# Shaping a minibinder against an L,D-transpeptidase

The starting design is a helical, 63-residue minibinder modelled against an L,D-transpeptidase from an unclassified Synechococcus.

Target: MGQTGRKAARWAVHPMACAMAWAFTLMAGAGASARLAPGGVGHPSPRQDAVFTLKRGPRLLPATGDPVWQLQLDVPGQRSRSFEALVGRASRQGADRHQLGSQAPLPPGRYRLTDISAIEPDDPVELGRVLWIGLEPQFPTARLGLGIHHDPSAGLGPESGTDGCIGLIRGDDLLRLAALLEDSGTRNLVVIQ

Starting design: MFKDFDFINEEDLKKVKSADELYDLFEKKAKEKGGVSDTEFFKDFLQFLKEKAPDRYKKFLDK

Structure prediction before any mutation:
């Protein structure tokens, strides 16, 4: 029956769970993540893999003081793409990036891209709209529930920035990024700084 | 299955002028279907665009 859509998973979402919502998403993403590096044999064909990186830039948003980060995707044979993001809270940039709950930017290192998920209507509004791109650290850290999403509050007031995720300033950049990542088979992100 | 995107007709696609409007159409239709929270829904949407509106898909990516 096409009209009786699949019941949405019941999430334990409430105001105090905002700081812990990423842990819940990570658990669900781990269960749904079946994406592996291409199971290709180590054949000798020369090719260049996509390069996907996050780096803090020098610009600050004038109203809120958030540093603007650059999320860059370089797919062989295509022009370079860059997307502006906020990462962590402006006042928490110097906090311990490995500490859960710090609201600091996610730590430097390699991350595996896990799931591209729809954001449900009852998810926290701070996650923005439509899509979540999950990130799994490939290194030891206490940080949980990391991902790429839209930051609808970017530059607009005290809710500007994220709890540590990568929050794209423009919502349409998120859908474009997700399409580019899926089309290119990009599976890793390196947070440089 | 996201052959269910058949509910997005050519008239709706002709009205879409920007990536933001495409995003709004996608979100609206997803909510009408009761919300789908997995990667397969997004992949099916991309496949739908590639098949039914390839010029708009290319323009969307090239912005």
């Amino acid at each position: 029956m096409g009209q009786t859509g699949r019941k949405a998973a019941r999430w334990a979402v409430h105001p105090m769970a905002c700081a812990m919502a990423w842990a819940f998403t990570l658990m669900a993403g781990a269960g749904a993540s079946a994406r592996l590096a291409p199971g290709g044999v180590g054949h000798p064909s020369p090719r260049q893999d996509a390069v996907f990186t996050l780096k803090r830039g020098p610009r600050l948003l004038p109203a809120t003081g958030d540093p603007v980060w650059q999320l860059q995707l370089d797919v062989p044979g295509q022009r370079s793409r860059s997307f502006e993001a906020l990462v962590g809270r402006a006042s928490r940039q110097g906090a311990d990036r490995h500490q859960l709950g710090s609201q600091a930017p996610l730590p430097p290192g390699r991350y595996r891209l896990t799931d591209i998920s729809a954001i449900e209507p009852d998810d926290p509004v701070e996650l923005g709209r439509v899509l979540w791109i999950g990130l799994e650290p490939q290194f030891p850290t206490a940080r949980l529930g990391l991902g790429i999403h839209h930051d609808p509050s970017a530059g607009l007031g005290p809710e500007s920035g994220t709890d540590g995720c990568i929050g794209l300033i423009r919502g349409d950049d998120l859908l474009r990024l997700a399409a580019l990542l899926e089309d290119s088979g990009t599976r890793n992100l390196v947070v440089i700084q | 299955m996201f052959k269910d995107f058949d509910f997005i007709n050519e008239e709706d696609l002709k009205k879409v002028k920007s990536a933001d409007e495409l995003y709004d159409l996608f979100e609206k239709k997803a909510k009408e279907k009761g919300g789908v929270s997995d990667t397969e829904f997004f992949k099916d949407f991309l496949q739908f665009l590639k098949e039914k509106a390839p010029d708009r898909y290319k323009k969307f990516l090239d912005k």

All structures and binding effects come from computer modelling, not measurement. In the text, positions up to 63 are the binder's and higher ones are the target's.

Helix 2 lies against Arg129, Val130, Asp172 and Leu175. Helix 3 sets Phe42 into a hydrophobic patch formed by Ile116, Leu131, Leu175, Ala178 and Ala179. Helix 4 and the tail reach Arg79, Arg81, Arg176 and Asp183. Each variant is compared with the incumbent, the best design so far.

## F42P + K43D + L46M + L61E

Phe42 fills the patch, Lys43 pairs with Glu182, Leu46 touches Ala179 and Glu182, and Leu61 rests on Leu180. What happens when all four change?

Result: The variant ranks lower and has no reliable pose. Proline may disrupt helix 3, and Asp43 may repel Glu182.

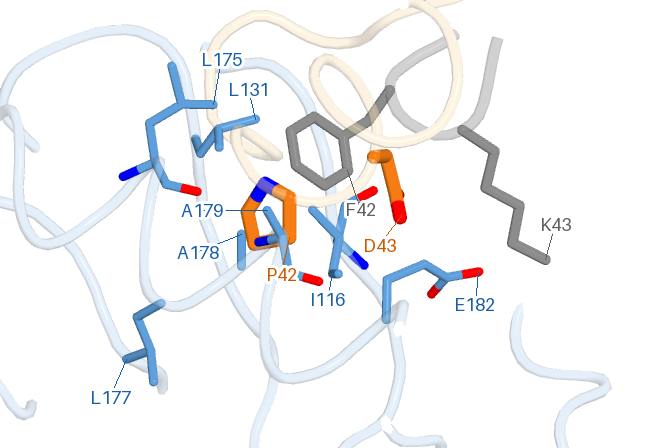
F42P and K43D overlaid on the earlier pose near Ile116 and Glu182, with old side chains gray, new ones orange and target residues blue. Dashes in these pictures mark polar contacts in a single prediction; the discussion ignores those that don't recur across predictions.

## E27I + F42M + K43E + F60W

Glu27 grazes Arg129, Phe42 and Lys43 sit as before, and Phe60 lies against Leu175 and Arg176. How does this set fare?

Result: Computed binding goes down, and placement is again uncertain. Losing the ring at 42 or reversing the charge at 43 could contribute.

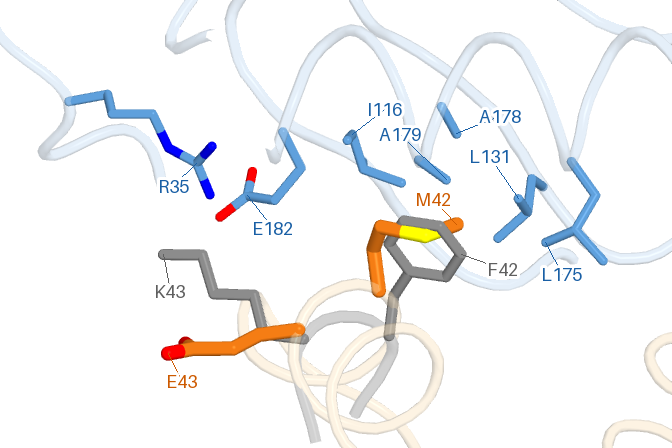
F42M and K43E overlaid on the earlier pose near target Leu131 and Glu182.

## A19L + K31R

Ala19 touches Asp172, while Lys31 has no lasting target contact. What do larger side chains do?

Result: The variant ranks far higher and becomes the incumbent. Leu19 reaches Leu175, and Arg31 forms a salt bridge with Glu120 and a hydrogen bond to the Ile119 backbone. Both plausibly help anchor helix 2, although Asp24 loses its salt bridge with Arg129.

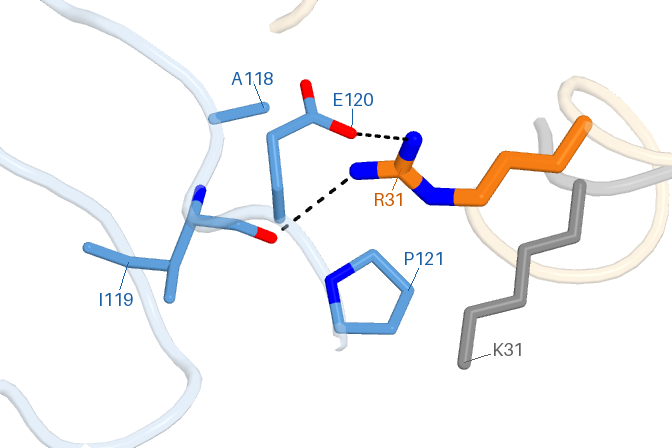
K31R near target Ile119 and Glu120, with the old binder overlaid on the new pose.

## K43R + L61Q

Lys43 leans on Glu182, and Leu61 contacts Leu180 and hydrogen-bonds through its backbone to Arg81. How do arginine and glutamine compare?

Result: They are predicted to impair binding severely. Arg43 pairs with Glu182 but approaches the like-charged Arg187. Gln61 only brushes the target, suggesting that this site prefers a hydrophobic residue.

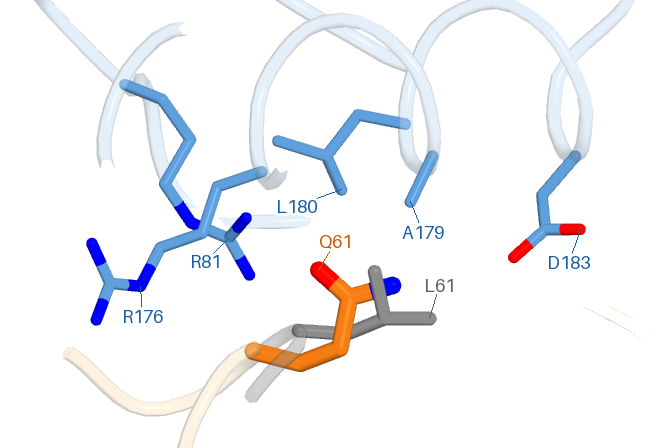
L61Q near target Arg81, Leu180 and Asp183.

## D38E + Y57I

Asp38 shares a backbone hydrogen bond with Ala118 and lies near Glu120, while Tyr57 hydrogen-bonds to Asp183. What follows from replacing both?

Result: Computed binding drops sharply. Glu38 keeps both the backbone bond and the charge conflict, while Ile57 loses touch with the target, a possible cause.

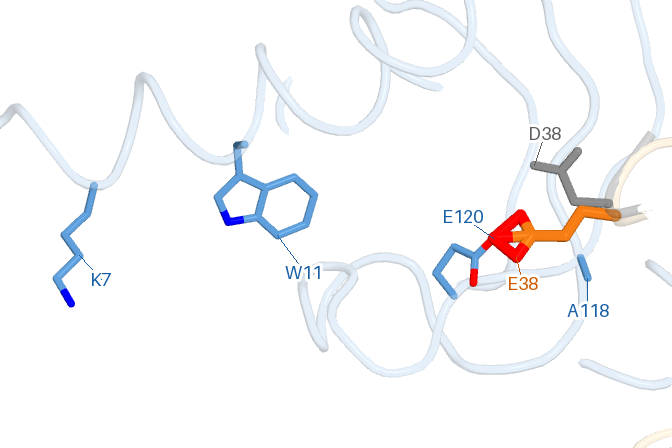
D38E near target Ala118 and Glu120.

## D20L + Y23W + F60L + K63D

Asp20 sits against Asp172, Tyr23 against Val130 and Leu175, and Phe60 against Leu175 and Arg176. Lys63 also touches Arg176. Which way does the prediction move?

Result: This variant ranks higher and takes over as incumbent. Leu20 meets Gly171, Trp23 extends to Ala118 and Leu131, Leu60 gains Ala179, and Asp63 keeps a backbone bond to Arg79. Broader packing and fewer like-charge pairings may outweigh the loss of the bonds from Lys50 and Tyr57 to Asp183.

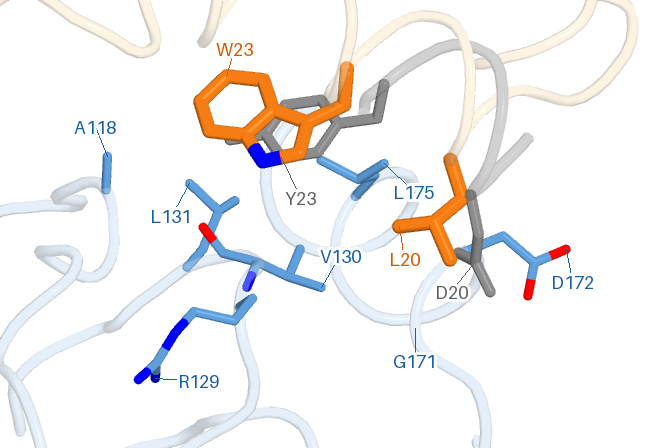
Y23W and D20L near target Val130, Leu131 and Gly171.

## F42R + K43R

Phe42 occupies the patch, and Lys43 touches Glu182. What is the effect of arginine at both?

Result: The pair is computed to be strongly unfavorable, with no dependable pose. Burying a charge in the hydrophobic patch is probably costly.

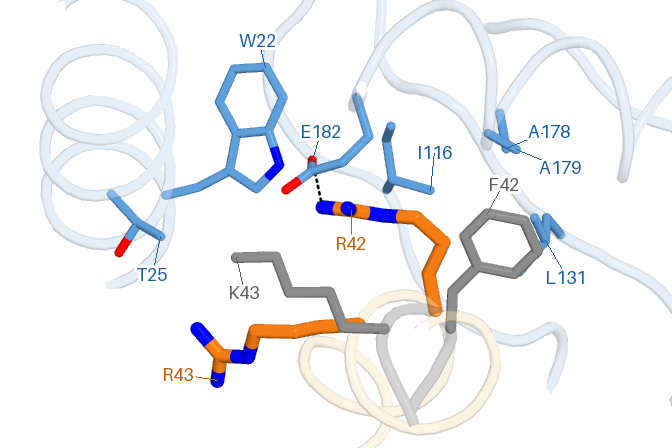
F42R and K43R near target Ile116, Leu131 and Glu182.

## R31L + T39R + K43N + L46V

Arg31 pairs with Glu120, Thr39 touches Asp115, and Lys43 and Leu46 flank Glu182. How does the interface respond?

Result: The variant ranks far lower, and the binder shifts. Arg39 pairs with Glu182 but nears Arg187. Leu31 and Val46 disengage, Asn43 barely reaches Glu182, and Leu19 loses its packing, so the damage looks widespread.

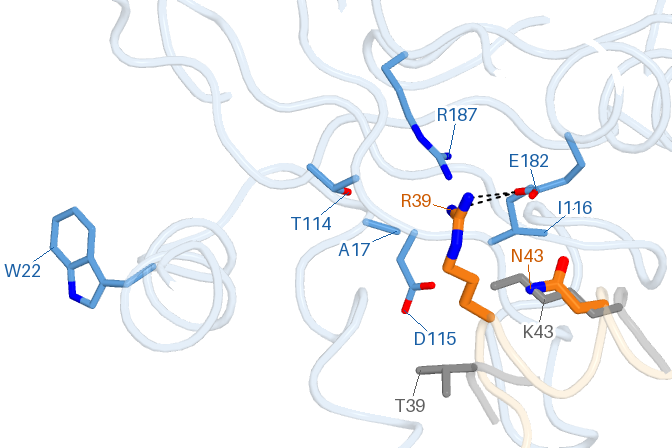
T39R and K43N near target Asp115, Glu182 and Arg187.

## D38N + L49A + L61M + D62F

Asp38 lies near Glu120, and Leu49 is away from the target. Leu61 contacts Ala179, Leu180 and Asp183, while Asp62 skims Arg79 and Arg81. What is the net effect?

Result: Computed binding is about unchanged, and the incumbent stays. Asn38 hydrogen-bonds to Glu120 and the Ala118 backbone, Met61 loses Leu180, and Ala49 and Phe62 offer little contact. Gains and losses may cancel.

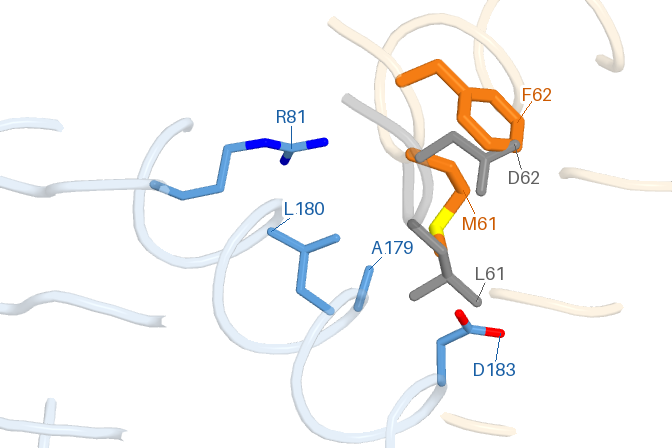
L61M and D62F near target Arg81 and Leu180.

## R31K + L60E

Arg31 pairs with Glu120, and Leu60 rests on Arg176 and Ala179. How do lysine and glutamate fare?

Result: The mutations are predicted to impair binding. Lys31 keeps the salt bridge and Glu60 makes one with Arg176, but this may not repay the lost leucine packing.

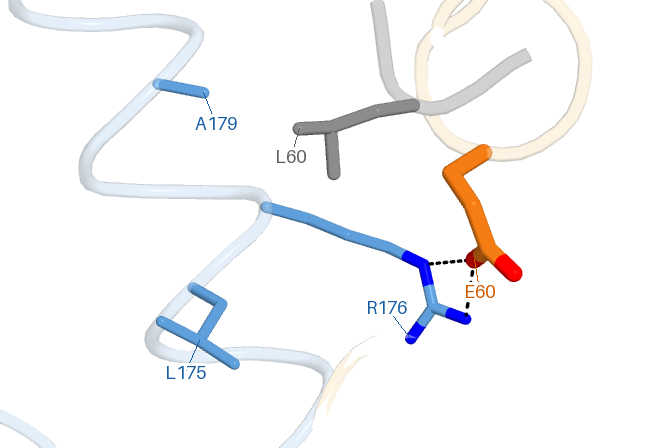
L60E near target Arg176 and Ala179.

## R31K + L61I

Arg31 faces Glu120, and Leu61 sits by Leu180. Do conservative swaps matter?

Result: This variant ranks lower. Both residues keep their contacts, leaving no clear local explanation, though Leu19 loses Asp172 and Trp23 loses Leu131.

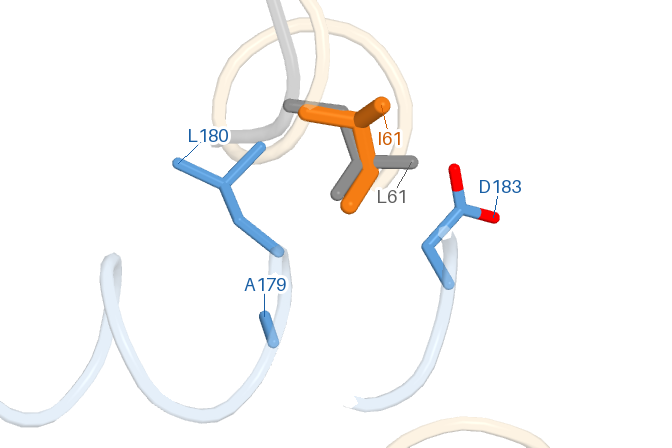
L61I near target Ala179, Leu180 and Asp183.

## R31K + D62N

Arg31 still pairs with Glu120, and Asp62 touches Arg79 and Arg81 only lightly. What changes with this combination?

Result: Computed binding goes down. Asn62 gains a backbone bond to Arg79, but Lys31 merely grazes Pro121. R31K recurs in these setbacks, suggesting that arginine suits the site better, though the mutation is never tested alone.

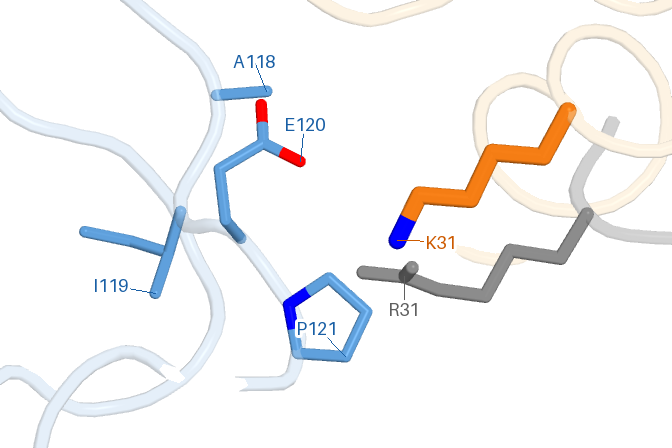
R31K near target Glu120 and Pro121.

## F2L + D38N

Phe2 has no stable target contact, and Asp38 lies near the like-charged Glu120. How does this pair rank?

Result: It is predicted to improve binding and becomes the incumbent. Leu2 stays clear of the target, while Asn38 sheds the charge conflict and hydrogen-bonds to the Ala118 backbone. Asn38 is the likelier contributor, though it brought no net gain with its earlier partners.

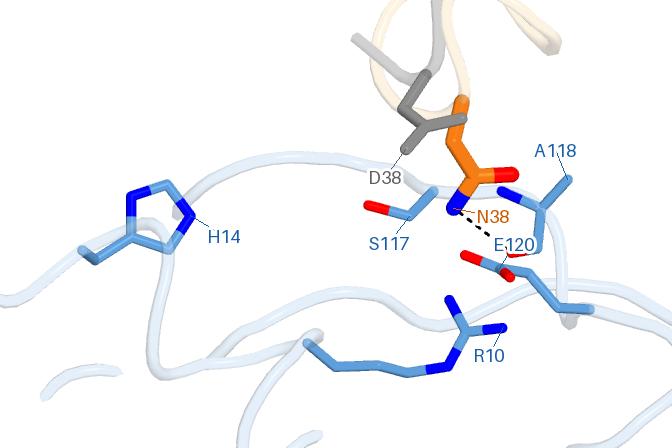
D38N near target Ala118 and Glu120.

## T39S + F42W

Thr39 touches Asp115, and Phe42 fills the patch. What do a smaller alcohol and a larger ring do?

Result: Computed binding falls steeply. Ser39 hardly touches the target. Trp42 still occupies the patch, but Lys43 leaves Glu182, so the extra bulk may disturb helix 3.

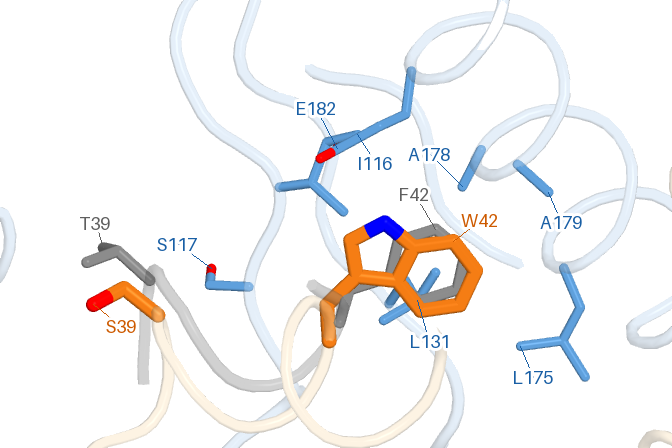
F42W and T39S near target Ile116, Leu131 and Glu182.

## N38L + F42M + L60I + L61F

Asn38 bonds to Ala118, Phe42 reaches Leu131, and Leu60 and Leu61 share Ala179. How does an all-hydrophobic set compare?

Result: It is computed to be highly unfavorable. Leu38 loses Ala118, Met42 loses Leu131, Ile60 loses Arg176, and Phe61 loses Ala179. Hydrophobicity apparently cannot replace fit.

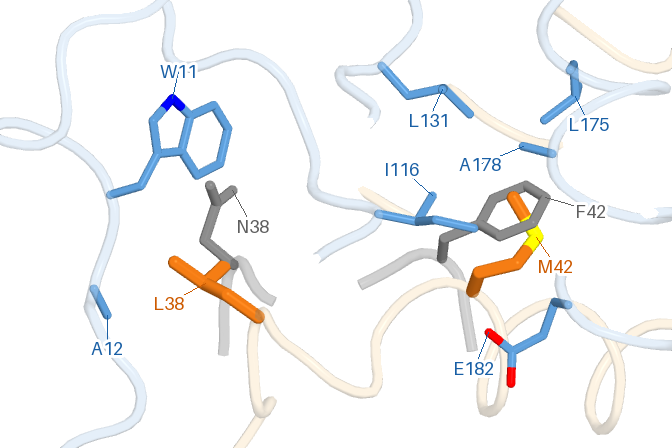
F42M and N38L near target Ile116 and Leu131.

## What this target favors

The best design is the F2L + D38N variant, which also carries A19L + K31R and D20L + Y23W + F60L + K63D. It ranks far higher than the start and has a confidently predicted interface.

Final design: MLKDFDFINEEDLKKVKSLLELWDLFEKKAREKGGVSNTEFFKDFLQFLKEKAPDRYKKLLDD

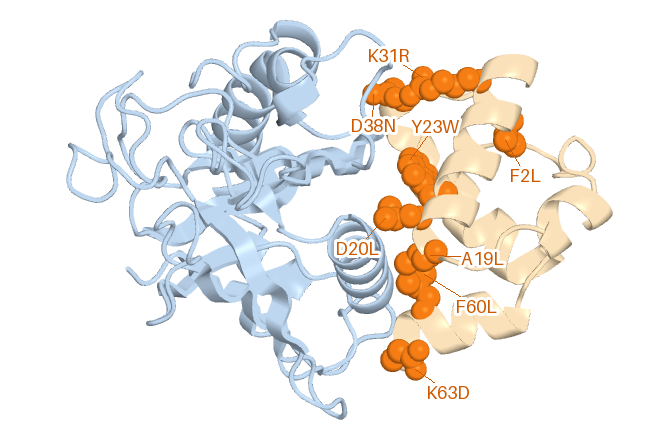
The final complex, with the target pale blue, the binder pale orange and side chains that differ from the start as orange spheres.

The predictions favor a hydrophobic core: Leu19, Leu20 and Trp23 around Leu175, Phe42 against Ile116 and Leu131, and Leu46, Leu60 and Leu61 around Ala179. At the edges they favor Arg31 by the Ile119–Pro121 loop, neutral Asn38 bonding to Ala118, Thr39 by Asp115 and Lys43 by Glu182. The binder's C-terminal backbone adds hydrogen bonds to Arg79, Arg81 and Arg176.

The predictions argue against replacing Phe42, shortening Arg31, putting polar side chains at 60 or 61, and crowding like charges near Glu120, Asp172 or Arg187. Because mutations always came in groups, each single-position preference remains an inference.